Scientist: The target is the bacterial response receiver CheY associated with MCPs of class 36H.

Target sequence: MNNKVMIIDDNEYIRESIEILFRAKRINVLTASGGEECLHHLEAGFRGVLLMDIMMPEMDGWDTIRQMVARGLYEGNTILMLTAMGEPDGRMEEIQKYVTDYLTKPFNPTALLEAVEYYHQLLVSGSTDVRQ

Starting minibinder: SMEELRRLLRALAEEFRPLVREQLRASDDDDSDDEEIERIVDRAYRLFAQYLEEYLAEQEAIAAARRQ

Structure prediction before any mutation:
Amino acid sequence: MNNKVMIIDDNEYIRESIEILFRAKRINVLTASGGEECLHHLEAGFRGVLLMDIMMPEMDGWDTIRQMVARGLYEGNTILMLTAMGEPDGRMEEIQKYVTDYLTKPFNPTALLEAVEYYHQLLVSGSTDVRQ
Amino acid sequence: SMEELRRLLRALAEEFRPLVREQLRASDDDDSDDEEIERIVDRAYRLFAQYLEEYLAEQEAIAAARRQ
Repeated sequence: MNNKVMIIDDNEYIRESIEILFRAKRINVLTASGGEECLHHLEAGFRGVLLMDIMMPEMDGWDTIRQMVARGLYEGNTILMLTAMGEPDGRMEEIQKYVTDYLTKPFNPTALLEAVEYYHQLLVSGSTDVRQ
Repeated sequence: SMEELRRLLRALAEEFRPLVREQLRASDDDDSDDEEIERIVDRAYRLFAQYLEEYLAEQEAIAAARRQ
């Protein structure tokens, strides 16, 4: 099991297009169509960088993070939330402390690749200590 | 504005094609099958463009709902 990133988004077009981009760069990628599938992958042992869409039917991105924490599946993962443009008054969720960074949709694919590489390197090195 | 969003989405779609092509060629040797590379590039572009169109349609619907 050598996956580096999981993409959690209910839109099949973005999942497949980004999967092609990552595989073109030889980045191992796993996809999830929603929060429940994401949790199943984590229970099966996936740990890495999570690109988590917020707005998903049935179980949104925030609900998914709550389930990750409740089930003890948070450790070993880095969460990047994908947020929509034009609504700066995002949710004031107490679980925001589990989110490492935010990426605005529609995201720049180059910036997405760079963010994934950066945070994966931090995760693999075992260091989350950023000089402050 | 929706016009600024449309311009942004168009620019992103135009950037996606050469980005995918660049990554595919960087990971393959010079003897790579150009026809296969272009097929993959075209597929990735169409999927990404479809995603952007759906995103735009969603944002237009939200904007219309906010007016009424």

Colleague: All structures and binding effects we discuss are computed predictions, not measurements.

Scientist: The first mutant carries R43K, E54K and Q59R. On the binder's second helix, Arg43 forms a salt bridge with the target's Glu16 and touches its Ile20, Glu54 hydrogen-bonds to its Asn11 and touches its Tyr13, and Gln59 has no steady contact. Which way does affinity shift?

Colleague: Sharply downward, by prediction, with no reliable bound structure. Lysine may not reproduce arginine's bridge, and E54K reverses a charge at a hydrogen bond, but neither edit is isolated.

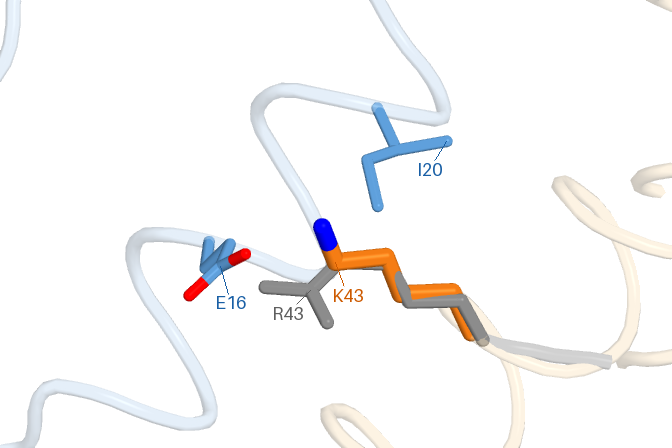
R43K near the target's Glu16 and Ile20, overlaid on the earlier pose, with the old side chain gray, the new one orange and target residues blue. In every panel, a dashed line is a polar contact in that particular model; only those that persist from model to model count as bonds in the text.

Scientist: Next are L8F and L24G in the first helix. Leu8 grazes the target's Pro106, and Leu24 rests on its Ala24. How does this mutant compare with the current lead, still the starting design?

Colleague: It is predicted to fall far short, and no convincing complex emerges. Glycine removes a packing side chain and tends to destabilize helices, though the added bulk at position 8 could also matter.

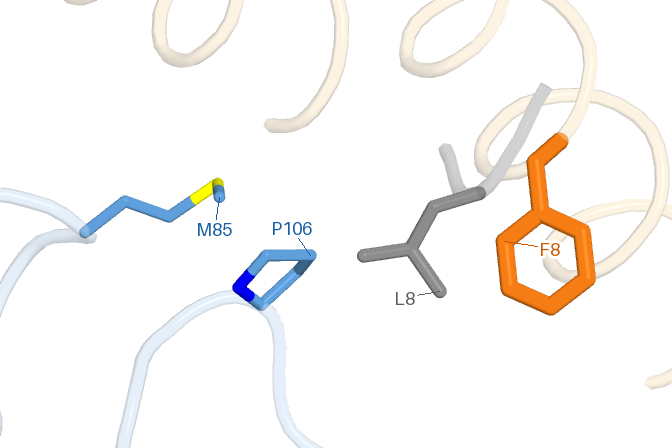
L8F near the target's Met85 and Pro106.

Scientist: Gln23, in the first helix, lies against the target's Ala24 and Lys25. What happens to binding with Q23L?

Colleague: It probably improves, making this the current lead. Leu23 keeps the same partners, although the binder's Leu19 loses the target's Leu113. Leucine plausibly suits alanine's methyl group and lysine's hydrocarbon stem better than a polar amide does.

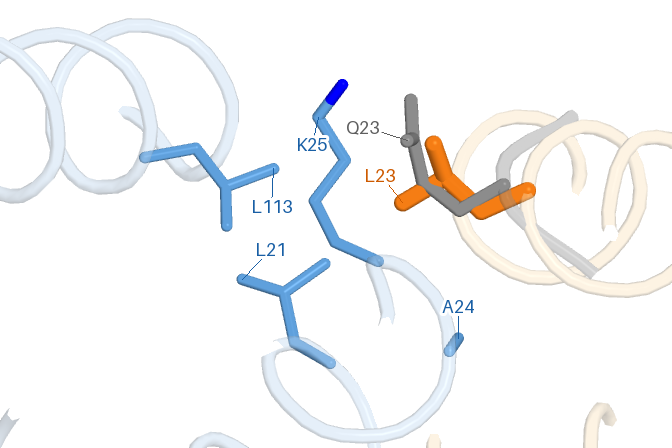
Q23L with the target's Leu21, Ala24, Lys25 and Leu113.

Scientist: Now F16M, Y51F and E54N. Phe16 sits against the target's Ser17, Leu21 and Pro109, Tyr51 against its Tyr13 and Ile14, and Glu54 bonds to its Asn11. Does this mutant bind more tightly?

Colleague: No, much less tightly in the prediction, which finds no dependable pose. Losing a ring, a hydroxyl and a charge together leaves the cause unresolved.

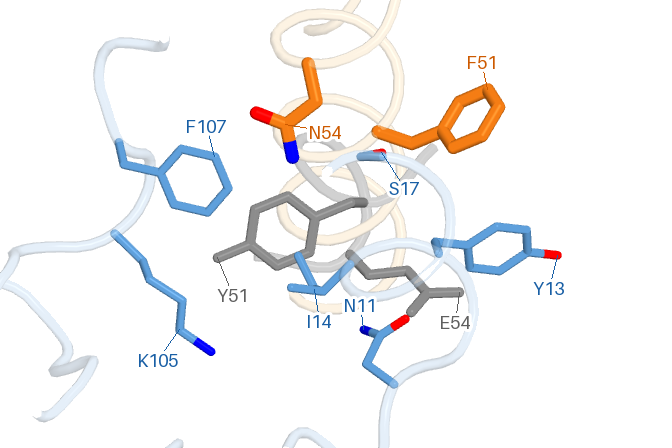
Y51F and E54N near the target's Asn11, Tyr13 and Ile14.

Scientist: What if we go with L9Y, L12F and Y51L? Both first-helix leucines touch the target's Pro106, Leu12 also reaches its Asn108, and Tyr51 covers its Tyr13 and Ile14.

Colleague: Predicted binding gets far weaker, and the binder cannot be placed with confidence. Two new rings might crowd the proline's loop, while leucine might underfill the space Tyr51 occupied.

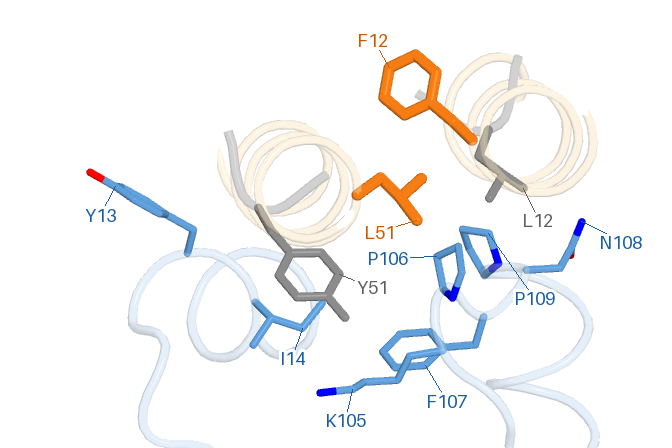
Y51L and L12F near the target's Tyr13, Ile14 and Pro106, overlaid on the earlier pose.

Scientist: Would D28F with Y55F mature affinity? Asp28, in the binder's loop, has no steady partner, while Tyr55, in its second helix, leans on the target's Lys105 and Pro106.

Colleague: No, predicted affinity stays about flat, so neither is kept. Phe28 brushes the target's Arg26, and Phe55 keeps both partners and adds its Ala84. The binder's Ser27 gains a hydrogen bond to the target's Ala24 backbone, but Asp29 loses its salt bridge to the target's Arg26, and Arg43 leaves its Ile20. Gains and losses may cancel.

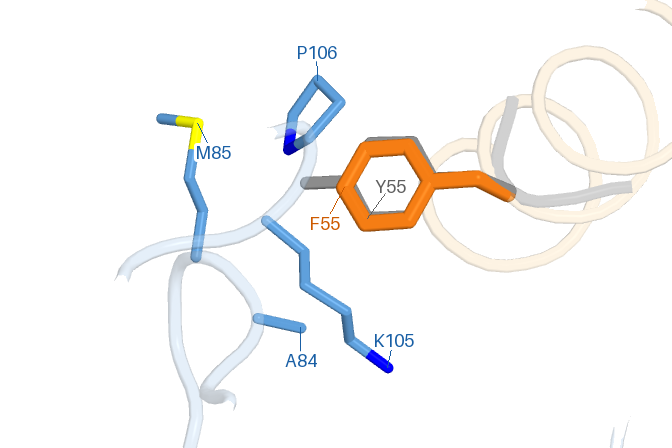
Y55F with the target's Ala84, Lys105 and Pro106.

Scientist: Take F16L, Y51H and L52K. Phe16 meets the target's Ser17, Leu21 and Pro109, Tyr51 its Tyr13 and Ile14, and Leu52 just reaches its Pro106. Which direction does affinity move?

Colleague: It likely drops steeply, and the complex is too uncertain to read. Smaller or more polar side chains may cover these largely nonpolar patches poorly.

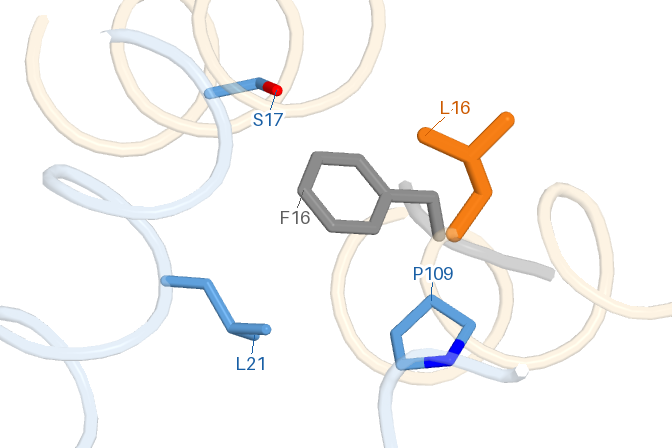
F16L near the target's Ser17, Leu21 and Pro109, overlaid on the earlier pose.

Scientist: How does D28F with Y51W compare with the current lead? Asp28 has no regular contact, and Tyr51 lies on the target's Tyr13 and Ile14.

Colleague: It falls well short in the prediction, without a trustworthy pose. D28F was tolerated alongside Y55F, so suspicion falls on the tryptophan.

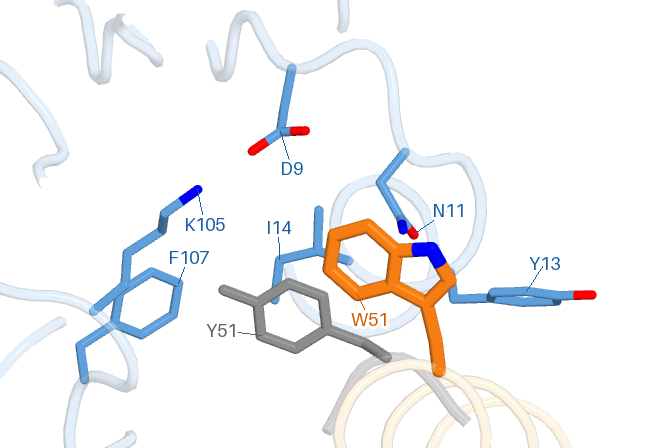
Y51W near the target's Tyr13, Ile14 and Phe107, overlaid on the earlier pose.

Scientist: What happens with Y51W alone, replacing that same ring against the target's Tyr13 and Ile14?

Colleague: Binding probably deteriorates greatly, again with no settled pose. This edit is sufficient to do the damage, perhaps because the larger indole fits badly where tyrosine sat.

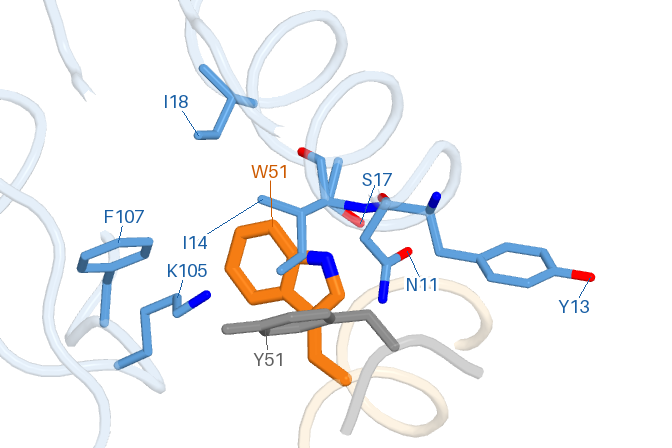
Y51W near the target's Asn11, Tyr13, Ile14 and Phe107.

Scientist: Next come S27N, D28F and D31E. Ser27, ending the first helix, skims the target's Arg26, and the loop's Asp28 and Asp31 have no steady partners. Is binding tighter?

Colleague: Yes, it is predicted to be tighter, and all three join Q23L in the current lead. Asn27 hydrogen-bonds to the target's Ala24 backbone, and both touches its Arg26 and makes a backbone hydrogen bond with it. Phe28 settles against the target's Arg23, Ala24 and Arg26. Glu31 forms a salt bridge with that Arg26, while the binder's Asp29 gives one up. Arginine offers both a charge and a surface for packing, which may explain the gain, but no single edit can take credit.

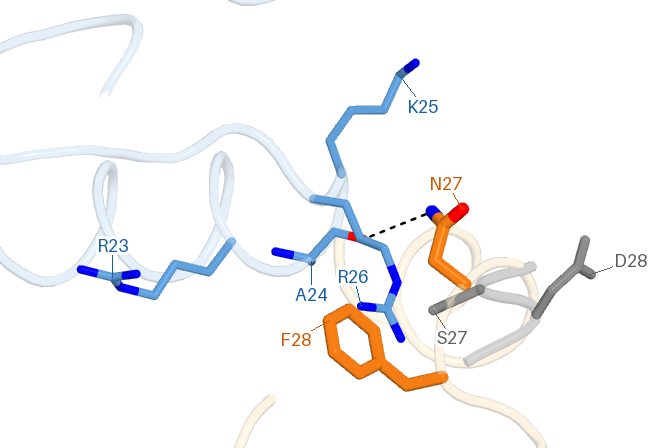
S27N and D28F with the target's Arg23, Ala24 and Arg26.

Scientist: What if we put Y51W into this new lead, where Tyr51 still contacts the target's Tyr13 and Ile14?

Colleague: Binding is expected to get weaker. Trp51 keeps those partners and adds the target's Asn11, Lys105 and Phe107, so the contacts don't explain the loss. Touching more need not mean fitting better.

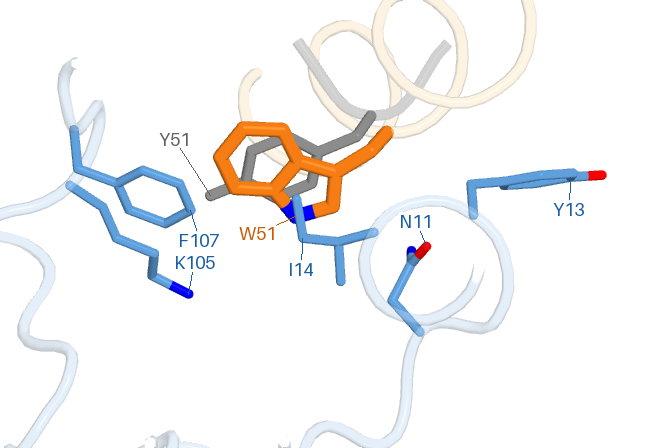
Y51W with the target's Asn11, Tyr13, Ile14, Lys105 and Phe107.

Scientist: Would R39E, A44G and Y51W, all in the second helix, mature affinity? Arg39 has no steady contact, Ala44 touches the target's Ile20, and Tyr51 its Tyr13 and Ile14.

Colleague: No, they erode predicted affinity severely, leaving no credible pose. Tryptophan is already unfavorable alone, and glycine may add to that by loosening the helix.

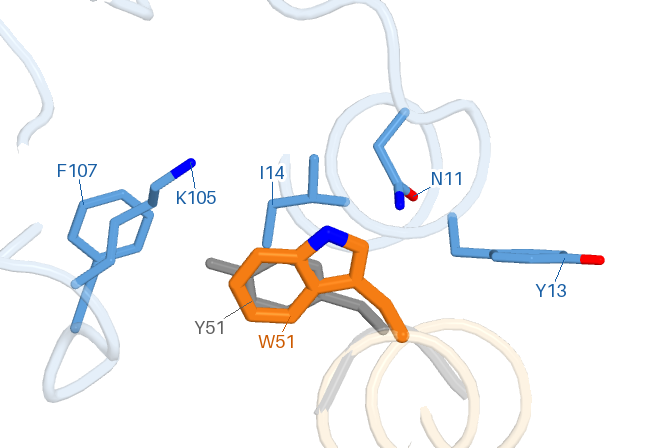
Y51W near the target's Tyr13, Ile14 and Lys105, overlaid on the earlier pose.

Scientist: Which way do V20L and L47Y shift affinity? Val20 lightly touches the target's Ile20, Leu21 and Ala24, while Leu47 nestles against its Tyr13, Glu16 and Ser17.

Colleague: Far downward, most likely, with no clear binding arrangement. Both edits add bulk facing the same target helix, so crowding is plausible at either site.

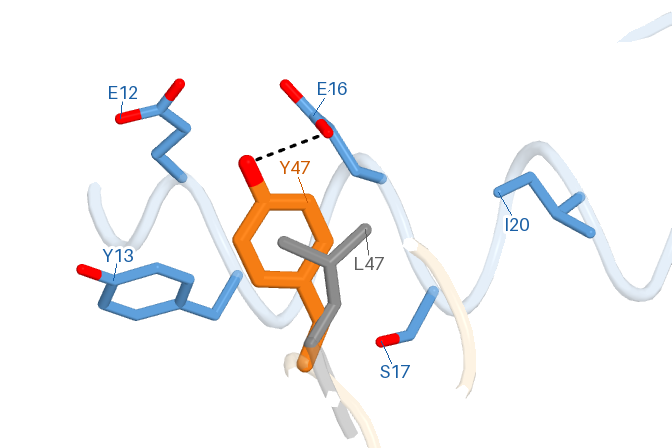
L47Y near the target's Tyr13, Glu16 and Ser17.

Scientist: How does the mutant with A44G, Y51W and Y55F compare? Ala44 meets the target's Ile20, and Tyr51 its Tyr13 and Ile14. Tyr55 rests on its Lys105 and Pro106 and hydrogen-bonds to that lysine's backbone.

Colleague: It is predicted to fall far below the current lead. None of the new residues holds a steady target contact, suggesting this stretch of helix loses its seat. Phenylalanine also lacks tyrosine's hydrogen-bonding hydroxyl, though its share is unknown.

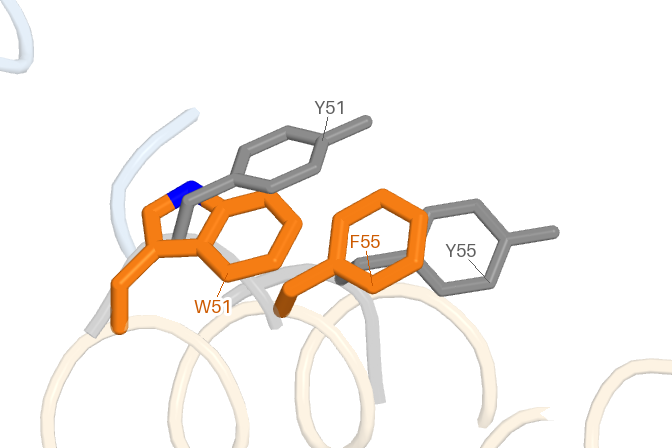
Y51W and Y55F, with the old binder overlaid on the new pose and no target residue close enough to draw.

Scientist: What happens with I40E, Q50R and Y51W? In the second helix, Ile40 grazes the target's Ile20, Gln50 touches its Tyr13, and Tyr51 its Tyr13 and Ile14.

Colleague: Binding probably deteriorates badly. Glu40 lies against the target's Ile20, Arg50 keeps its Tyr13, and Trp51 spreads onto its Asn11 and Lys105 through Phe107. Asn27 gains a hydrogen bond to the target's Arg26, but Phe28 loses its packing. Besides the tryptophan, a charge against isoleucine may be costly.

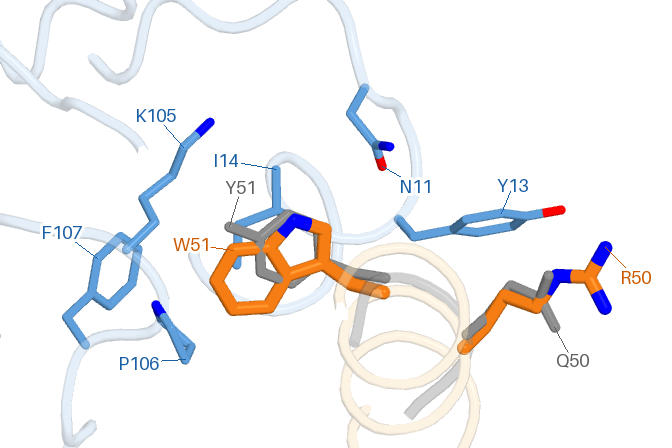
Y51W and Q50R with the target's Tyr13, Ile14 and Phe107.

Scientist: Leu52 only brushes the target's Pro106. Does the L52M mutant bind more tightly?

Colleague: No, less tightly, by prediction. Met52 sits more fully on that proline, and Tyr51 reaches the target's Asn11. However, Asn27 loses its backbone bond to the target's Arg26, and Phe28 leaves its Arg23 and Ala24. A local gain may be shifting the binder at the distant loop's expense.

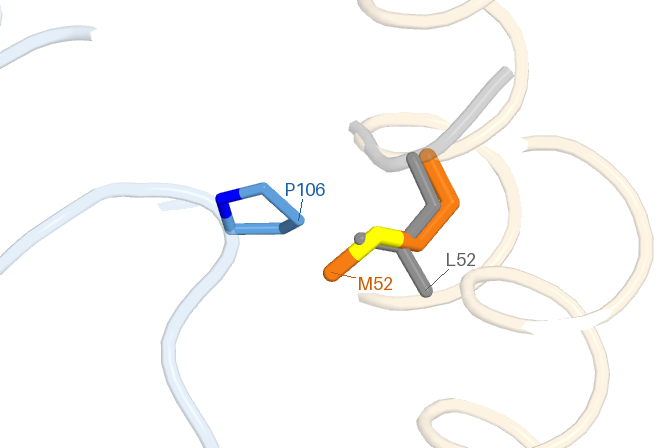
L52M with the target's Pro106.

Scientist: What if we go with P18D and Q50R? Pro18, within the first helix, has no steady target contact, and Gln50 lies on the target's Tyr13.

Colleague: Predicted binding improves, and both edits enter the current lead. Asp18 also lacks a steady partner, and Arg50 stays on the tyrosine. Leu19 gains the target's Thr110 and Val20 its Leu21, while Leu12 loses its Asn108 and Phe48 its Pro109. Removing proline may relax the helix, and arginine can interact favorably with aromatic rings, but these effects aren't separated.

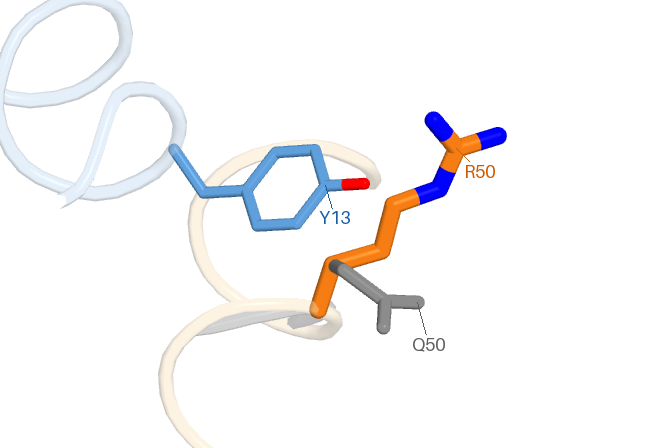
Q50R with the target's Tyr13.

Scientist: Would A44K with Y51N mature affinity? Ala44 touches the target's Ile20, and Tyr51 its Tyr13, Ile14 and Lys105.

Colleague: No, predicted affinity erodes heavily, and no reliable complex forms. Lysine puts bulk and charge beside a nonpolar residue, while asparagine gives up the ring's packing surface.

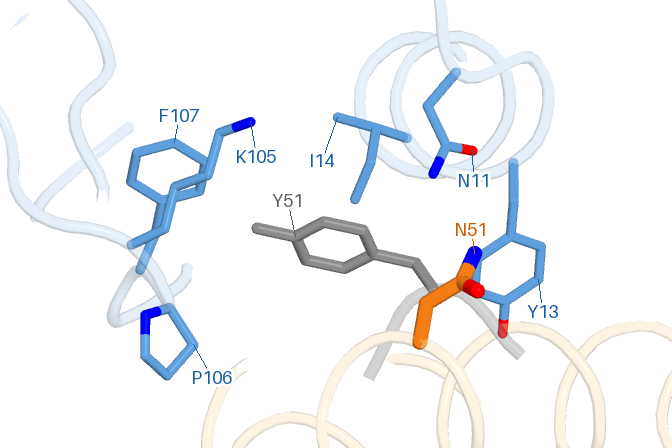
Y51N near the target's Tyr13, Ile14 and Lys105.

Scientist: Which design comes out best overall?

Colleague: The one carrying P18D, Q23L, S27N, D28F, D31E and Q50R. It is predicted to bind far better than the start, with a confidently modelled interface.

Final sequence: SMEELRRLLRALAEEFRDLVRELLRANFDDESDDEEIERIVDRAYRLFARYLEEYLAEQEAIAAARRQ

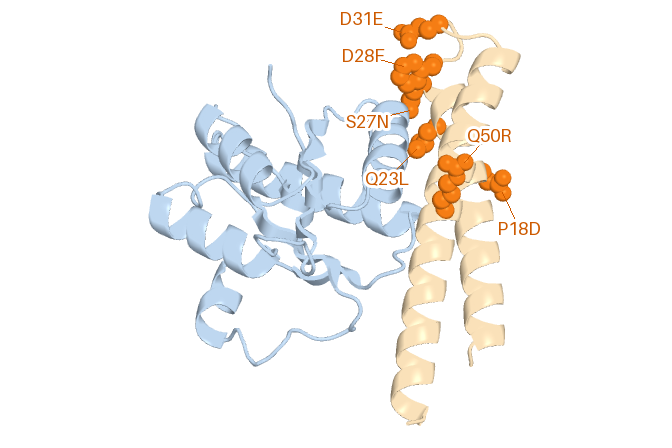
The final complex, with the target pale blue, the binder pale orange and side chains that differ from the start as orange spheres.

Scientist: What does this target want from a binder?

Colleague: The predictions favor a largely nonpolar face. The binder's Leu9, Leu12, Leu52 and Tyr55 surround the target's Pro106. Phe16, Leu19 and Val20 cover its Leu21, and leucine beats glutamine at position 23, against its Ala24 and Lys25. Small Ala44 meets its Ile20, while Leu47, Phe48 and Tyr51 line the target helix from Tyr13 to Ser17.

Polar partners border that face: Arg43 for the target's Glu16, Glu54 for its Asn11, Glu15 for its Asn108 and Arg50 beside its Tyr13. Around its Arg26, the predictions favor an amide, an aromatic ring and an acid together, supplied by Asn27, Phe28 and Glu31.

They argue against tryptophan at position 51 and methionine at 52, despite the added contact. Every mutant replacing Tyr51 fares worse, although only tryptophan is tested alone. Glycine in the helices, replacing Phe16 and extra bulk facing the target's helix also look unfavorable, but that evidence comes only from combined edits.